The target is the archaeal DNA mismatch endonuclease Vsr.

Target sequence: MDRISPAERSKIMSKIKAKNTKAEIILRKELWKLGIRGYRIHYNIPGKPDIAFVSKKIAIFIDGDFWHGYLWKYKGMIPPRQYWQDKIEKNMLRDQRINTELKNMGWKVIRIWEHEVLNEMATVVNKLLREIQDRSEN

Starting binder sequence: SDSDEVVRLFSRAIEAAKRYGDPELVEMIEWVKGLHQSGHPLENIRDGAKSLRRFAVYIRDVSGIIDPDVERIIALLQEAIVTLERMIRNR

Predicted complex (target, then binder):
Amino acid sequence: MDRISPAERSKIMSKIKAKNTKAEIILRKELWKLGIRGYRIHYNIPGKPDIAFVSKKIAIFIDGDFWHGYLWKYKGMIPPRQYWQDKIEKNMLRDQRINTELKNMGWKVIRIWEHEVLNEMATVVNKLLREIQDRSEN
Amino acid sequence: SDSDEVVRLFSRAIEAAKRYGDPELVEMIEWVKGLHQSGHPLENIRDGAKSLRRFAVYIRDVSGIIDPDVERIIALLQEAIVTLERMIRNR
């Protein structure tokens, strides 16, 4: 039975905490399948959104359910330790600051929960298509 | 009882997470287990368990390595989800 070293495990965990890549990939594949093009990833604006439609100024973030407050604030699952409460609240405050910065730069900000991408893709796509259409008509 | 089985499944997942060496994952599973033991709504415990299972699958996918403790965590959380769904349905 293969086991990884402590150093290898630490390196893997560092990469995991940096980004939620699975939900990002799944959403991008769905957009591509639907013919939705013209977005950038890693575009250099506040928060470095997971997906940016630059010409329409639409910034899309995919937020993890644990660390961006879904389970706590929407499901009432209060973290048992103050350290975790502080970490989640810091993340939520940072998210709000980024939203404000982007709105002041003329960007529309869309935040999508990880579980919505994984379980409710049709709803996510419908919302994104509506927002893309609205920015084209305005 | 089904409630006791859910607690046992979470406890075994915690032990696997300790062997894997991920203290944060240990605390996340302990969090959901503790809420269940405190009588938190079953639907929320089931949703928490689903989120934990997704996180464990993400660990596996990013690592690219088949770690037996990670696989055990995924399996135990799936069994807990099934048991919780049965409890919800039979209420």

All structures and binding effects here are computed rather than measured, so they may be mistaken.

## Mutant 1: Met28 to Leu

Met28, on the binder's second helix, rests against the target's Phe66 and Trp84. Bearing leucine here, the binder is predicted to bind much more strongly, and this mutant becomes the parent sequence. Leu28 keeps both aromatic partners and adds target Pro80. The pose shifts: binder Asp22 pairs with target Arg9 and binder Glu24 reaches target Tyr83, while some polar contacts elsewhere lapse. Leucine's branched, less flexible side chain probably seats better against the rings.

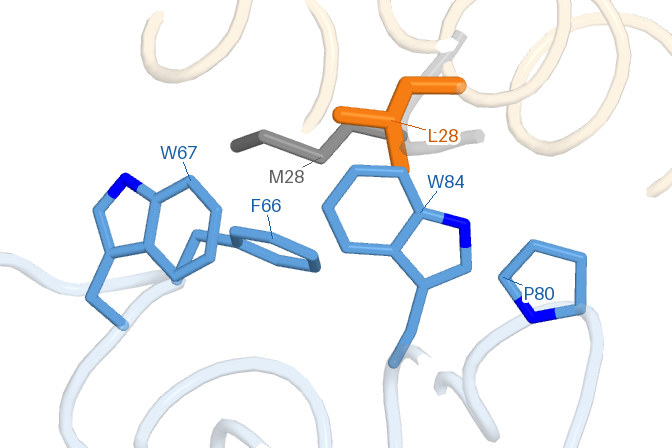
Met28 to Leu, with the old side chain gray, the new one orange, and target Phe66, Trp67, Pro80 and Trp84 blue. In every panel, a dashed line is a polar contact in that particular model; the discussion ignores those that don't recur across predictions.

## Mutant 2: Leu28 to Val

The binder's Leu28 touches target Phe66, Pro80 and Trp84. With valine in its place, the interaction is predicted to be disfavored, so leucine stays. Val28 reaches only Trp84. It is still hydrophobic, but one carbon shorter and apparently unable to span the patch.

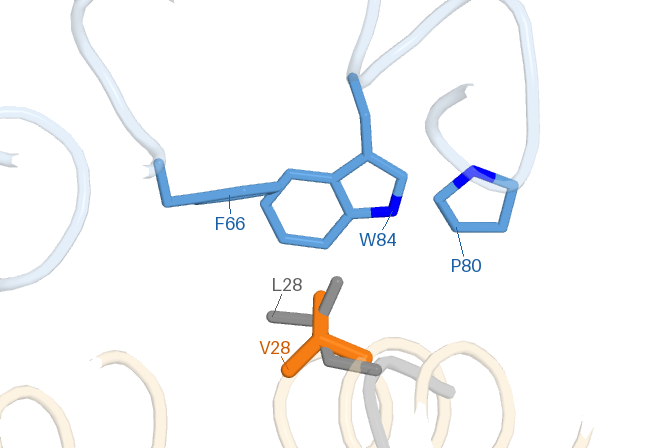
Leu28 to Val, beside target Phe66, Pro80 and Trp84.

## Mutant 3: Tyr20 to Gln

Tyr20, on the binder's first helix, lies against target Arg3 and hydrogen-bonds to it through its own backbone. After the edit to glutamine, the modelled complex holds about as before, and tyrosine is kept. Gln20 bonds to the backbone of target Ile4 and leans on target Arg9, which looks like an even trade.

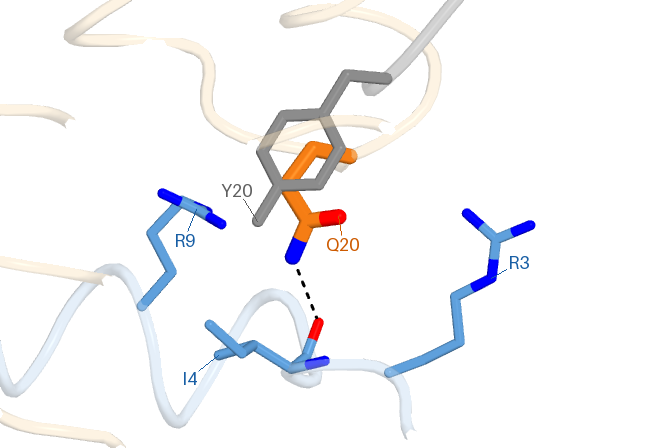
Tyr20 to Gln, with target Arg3, Ile4 and Arg9.

## Mutant 4: Trp31 to Met

The binder's Trp31, on helix 2, nestles among target Phe66, Met77, Ile78, Pro79 and Pro80, and hydrogen-bonds to the Ile78 backbone. For methionine, the predicted verdict is strongly unfavorable, and the edit is dropped. The mutant cannot be placed reliably on the target. Methionine offers neither the indole's broad face nor its NH donor, and both plausibly help anchor this target loop.

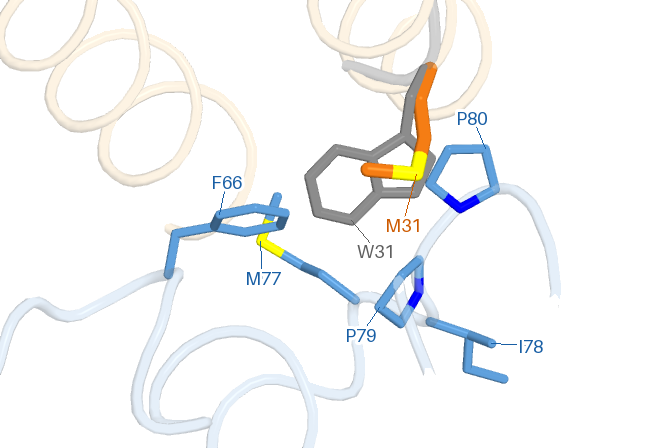
Trp31 to Met, laid onto the parent's pose, with target Phe66 and Met77 through Pro80.

## Mutant 5: Phe55 to Tyr

Phe55, on the binder's third helix, contacts target Met13 and Trp67. Carrying tyrosine instead, the binder is expected to bind about as strongly, and the parent sequence stands. Tyr55 has the same partners, suggesting that the ring does the work and the hydroxyl adds little.

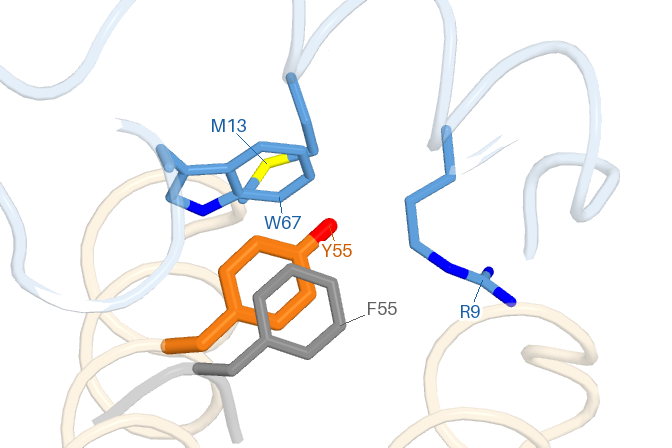
Phe55 to Tyr, near target Arg9, Met13 and Trp67.

## Mutant 6: Glu27 to Asp and Tyr58 to Phe

Binder Glu27, on helix 2, lies along target Pro80, Arg81 and Trp84, forming a salt bridge to the arginine and a hydrogen bond to the tryptophan. Binder Tyr58, on helix 3, touches target Ile16. Under the two edits, the predicted interaction is essentially unaffected, and neither is kept.

Asp27 loses packing but preserves both polar links, which may be what matters most there. Phe58 moves to target Met13 and Ala18, and binder Arg54 loses its salt bridge to target Asp65. The effects of the two edits cannot be separated.

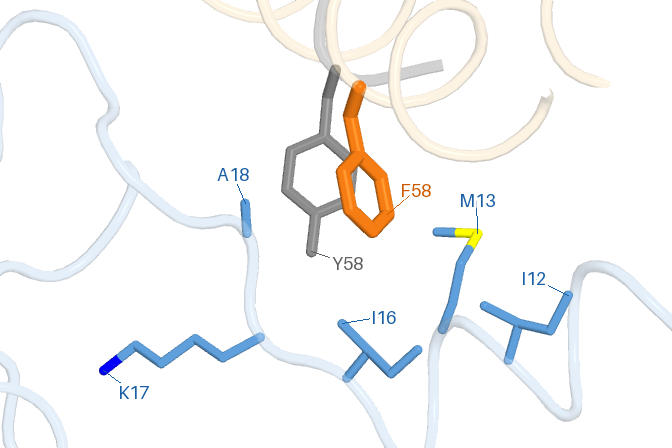
Tyr58 to Phe, with target Ile12, Met13, Ile16, Lys17 and Ala18.

## Mutant 7: Asp47 to Glu

The binder's Asp47, on helix 3, only grazes target Leu71 and Lys75. With the longer glutamate, the computed complex is about as stable as before, so aspartate remains. Glu47 comes near the like charge of target Asp65, while binder Phe55 gains contact with target Phe66. Repulsion and extra packing may roughly cancel.

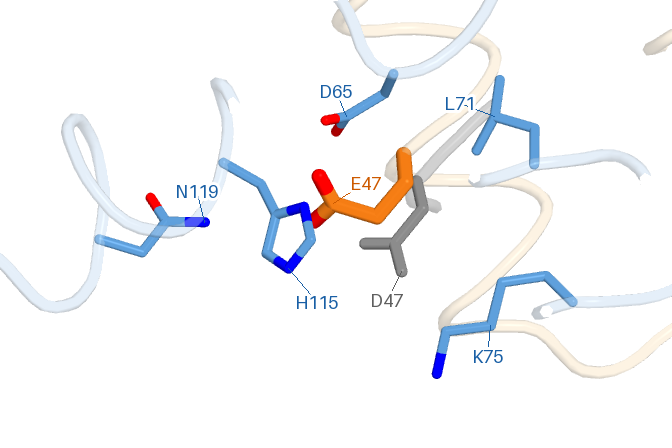
Asp47 to Glu, with target residues including Asp65, Leu71 and Lys75.

## Mutant 8: Asp22 to Asn and Phe55 to Ile

Asp22, in the loop before the binder's second helix, forms a salt bridge with target Arg9, and binder Phe55 sits against target Met13 and Trp67. Taking the edits together, the predicted verdict is favorable, and both enter the parent sequence.

Asn22 exchanges the salt bridge for a hydrogen bond to the Arg9 backbone, and Ile55 keeps the ring's partners. Binder Tyr20 and His40 regain hydrogen bonds to target Arg9 and Gly76, respectively. An amide can donate a hydrogen bond where a carboxylate cannot, and isoleucine may fit more compactly, but neither edit can be credited alone.

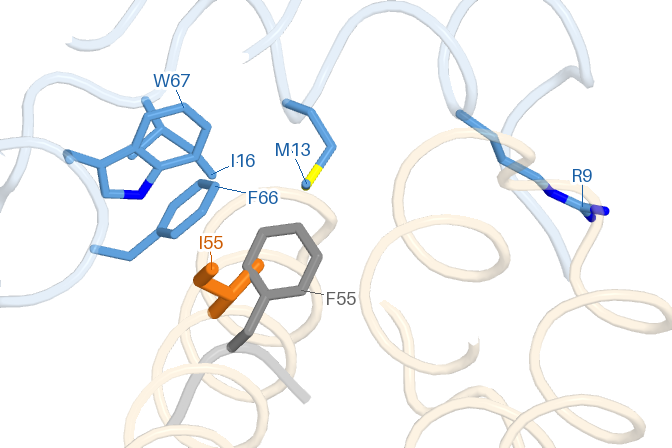
Phe55 to Ile, among target Arg9, Met13, Ile16, Phe66 and Trp67.

## Mutant 9: Asp69 to Gln

Asp69, on the binder's fourth helix, makes a salt bridge with target Arg3. Bearing glutamine, the binder has much the same predicted affinity, and the edit is not carried forward. Gln69 finds no lasting partner, and binder Asp67 also lets go of Arg3. These ion pairs seem to contribute little, perhaps because water competes for them.

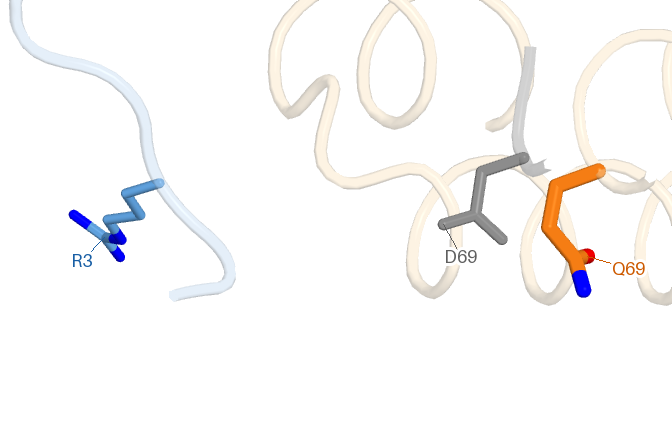
Asp69 to Gln, beside target Arg3.

## Mutant 10: Ser51 to Lys

The binder's Ser51, on helix 3, just brushes target Asp65, Phe66 and Leu71. With lysine there, the interaction is predicted to be heavily disfavored, and serine stays. No dependable binding arrangement emerges. Despite the nearby acid, there is probably too little room for a long, charged side chain: light contact need not mean free space.

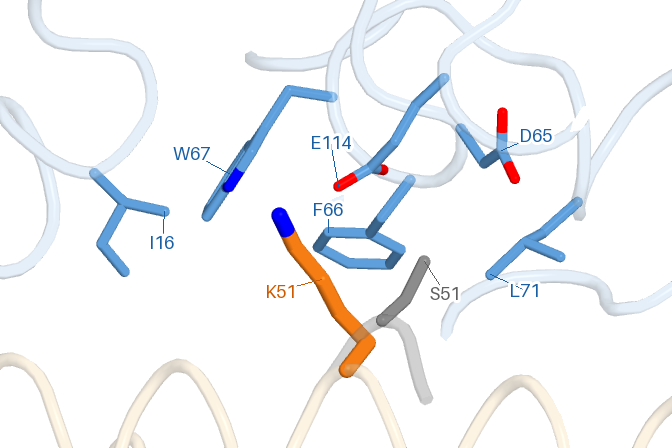
Ser51 to Lys, with target residues including Asp65, Phe66, Trp67 and Leu71.

## Mutant 11: Leu35 to Met

Leu35, late in the binder's second helix, rests on target Met77. Owing to the edit to methionine, the modelled complex weakens, so leucine is retained. Met35 still touches Met77, but the binder loses hydrogen bonds to the backbones of target Arg9 and Gly76, and its salt bridge to target Lys75. The longer side chain may nudge the binder out of register.

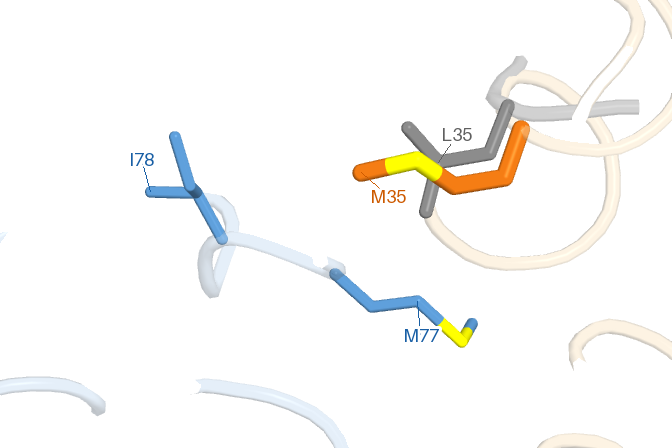
Leu35 to Met, next to target Met77 and Ile78.

## Mutant 12: Tyr58 to Asn

The binder's Tyr58 lies across target Ile12 and Ile16. Looking at asparagine here, the computed verdict is favorable, and the edit joins the parent sequence. Asn58 touches only Ile16, but other binder residues gain: Asn22 bonds to the backbone of target Ser10, Leu25 meets target Met13, and Val62 meets Ile16. Removing the bulky ring, which phenylalanine had preserved, probably lets this target helix settle closer.

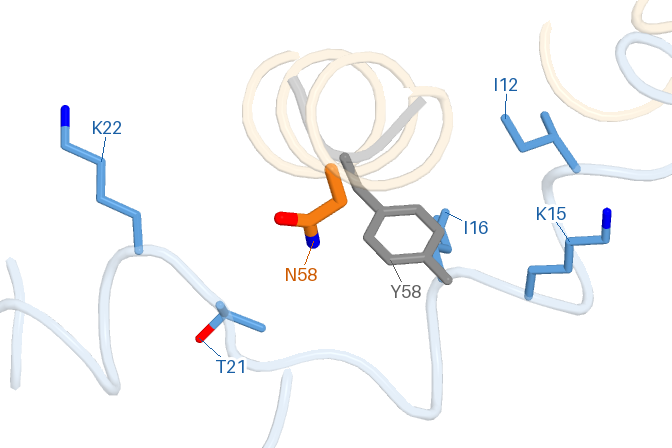
Tyr58 to Asn, with target Ile12, Lys15, Ile16, Thr21 and Lys22.

## Mutant 13: Leu28 to Lys

Binder Leu28 now sits against target Phe66 and Trp84. Bearing lysine, the binder is predicted to bind far less strongly, and the parent sequence is unchanged. There is no trustworthy pose to inspect, but the likely cost is burying a charge in a hydrophobic patch.

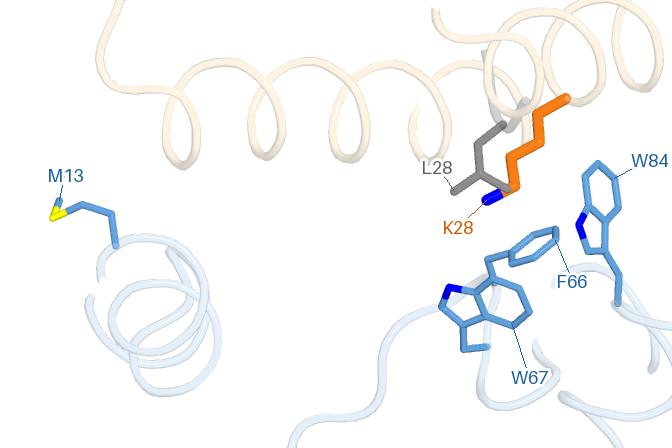
Leu28 to Lys, with target Met13, Phe66, Trp67 and Trp84.

## Mutant 14: Glu24 to Tyr and Ser63 to Trp

Binder Glu24, early in helix 2, contacts target Met13, Tyr83 and Trp84, hydrogen-bonding to Tyr83. Binder Ser63, at the end of helix 3, touches target Ile4. With both made aromatic, the interaction is expected to be disfavored, and neither edit is kept.

Tyr24 spreads onto target Arg9, Ile12 and Ile16 but gives up the hydrogen bond. Trp63 lies on target Ser14 and Lys15, bonding to the latter's backbone. The pose shifts, and binder Tyr20 and Asn22 lose their bonds to Arg9. Either ring, or both, may be levering the binder out of a better fit.

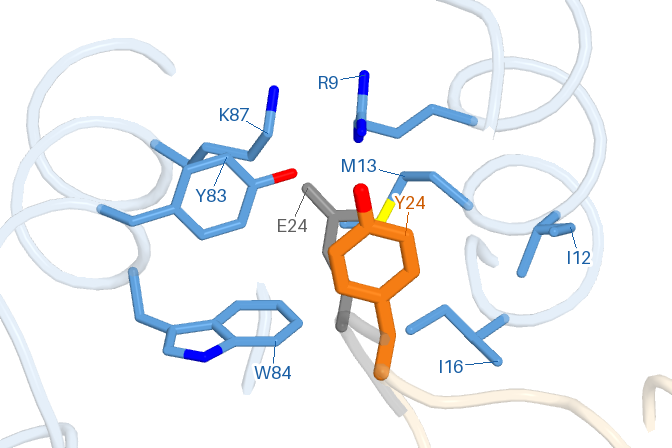
Glu24 to Tyr, among target residues including Arg9, Ile12, Met13, Ile16, Tyr83 and Trp84.

## Mutant 15: Ile65 to Val

Ile65, in the loop after the binder's third helix, leans on target Arg3 and Ile4. Trimming it to valine leaves the predicted complex about as it was, and isoleucine stays. Val65 keeps both partners and also touches target Asp2, so the extra carbon appears dispensable.

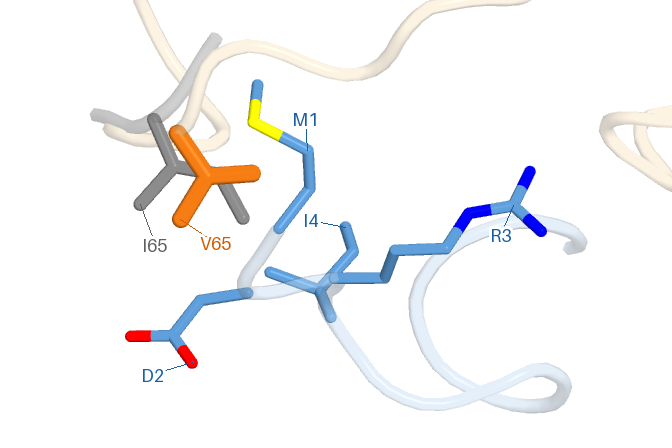
Ile65 to Val, alongside target Met1 through Ile4.

## Mutant 16: Leu28 to Arg

The binder's Leu28 presses on the rings of target Phe66 and Trp84. For arginine, the modelled verdict is strongly unfavorable, and leucine remains. The mutant finds no convincing placement. Arginine can stack on aromatic rings, but here its length and charge presumably cost too much, as with lysine.

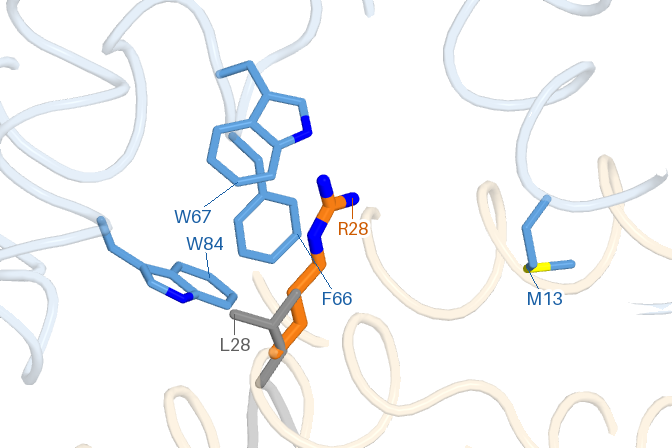
Leu28 to Arg, with target Met13, Phe66, Trp67 and Trp84.

## Mutant 17: Glu27 to Asn

Binder Glu27 runs past target Pro80, pairs with target Arg81 and hydrogen-bonds to target Trp84. Carrying asparagine, the binder is predicted to bind less strongly, so glutamate is kept. Asn27 holds only the Trp84 bond, and binder Asn22 loses its bonds to the target backbone. The similarly sized aspartate kept the salt bridge and was tolerated in mutant 6, albeit alongside another edit, which points to charge as the useful feature.

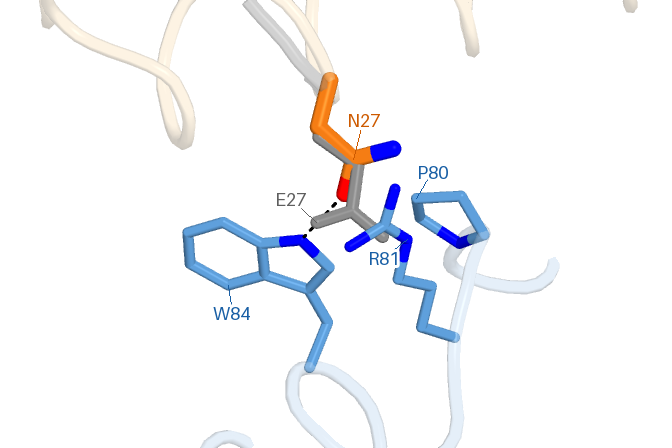
Glu27 to Asn, facing target Pro80, Arg81 and Trp84.

## Mutant 18: Leu28 to Met and Asp47 to Asn

Binder Leu28 contacts target Phe66 and Trp84, while binder Asp47 now has a salt bridge to target Lys75. Owing to these edits, the computed complex weakens greatly, and both are discarded. Met28 adds target Trp67, and the neutral Asn47 merely skims target Leu71 and Lys75. Binder Asn22 again loses its hydrogen bonds. Mutant 1 suggests methionine could explain much of the drop, though the lost charge may contribute.

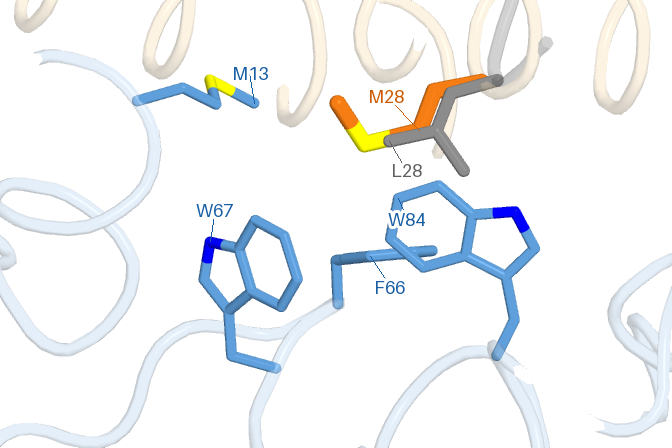
Leu28 to Met, with target Met13, Phe66, Trp67 and Trp84.

## Mutant 19: Leu28 to Phe and Val62 to Ala

Binder Leu28 rests on target Phe66 and Trp84, and binder Val62, on helix 3, covers target Ile12, Lys15 and Ile16. For this pair of edits, the predicted verdict is unfavorable, and the parent sequence stands. Phe28 also reaches target Trp67, but Ala62 scarcely meets the isoleucines, and binder Asn22 and Glu24 lose hydrogen bonds. Crowding at position 28, a gap at 62, or both could be responsible.

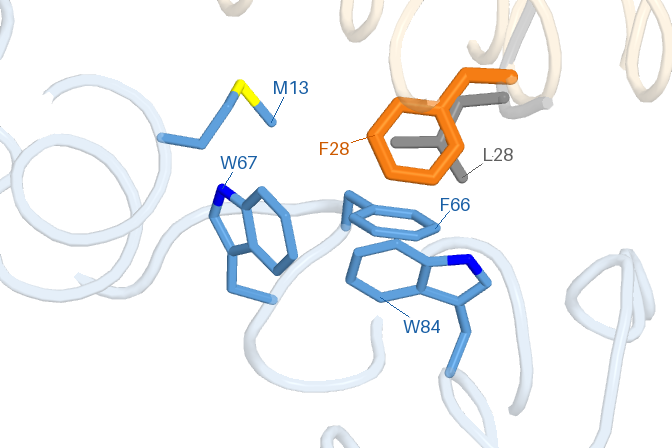
Leu28 to Phe, with target Met13, Phe66, Trp67 and Trp84.

## What the target wants

The best design of the series carries Asp22 to Asn, Met28 to Leu, Phe55 to Ile and Tyr58 to Asn, and is predicted to bind far better than the start.

Final binder sequence: SDSDEVVRLFSRAIEAAKRYGNPELVELIEWVKGLHQSGHPLENIRDGAKSLRRIAVNIRDVSGIIDPDVERIIALLQEAIVTLERMIRNR

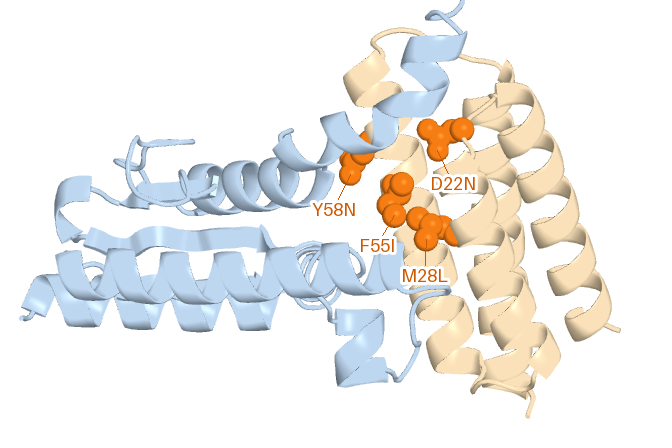
The final complex, with the target pale blue, the binder pale orange, and side chains that differ from the start as orange spheres.

The predictions favor a closely fitted hydrophobic anchor on binder helix 2: leucine at 28 against target Phe66 and Trp84, tryptophan at 31 against the target loop from Met77 to Pro80, and leucine at 35 on Met77. Beside it, they prefer an acid at 27 to pair with target Arg81.

On binder helix 3, they favor a small residue at 51 and asparagine over a ring at 58. The best design also sets Ile55 against target Met13, Phe66 and Trp67, Val62 against the target helix bearing Ile12 and Ile16, and the loop residue Asn22 against that helix's backbone, although the evidence for these choices comes from paired edits. Binder positions 20, 65 and 69 tolerate the replacements tried.

The things to avoid, by these predictions, are long positive side chains at 28 or 51, methionine in place of the anchor residues, valine at 28 and loss of the charge at 27. Added bulk also deserves caution, since a side chain that touches more of the target can still cost hydrogen bonds elsewhere.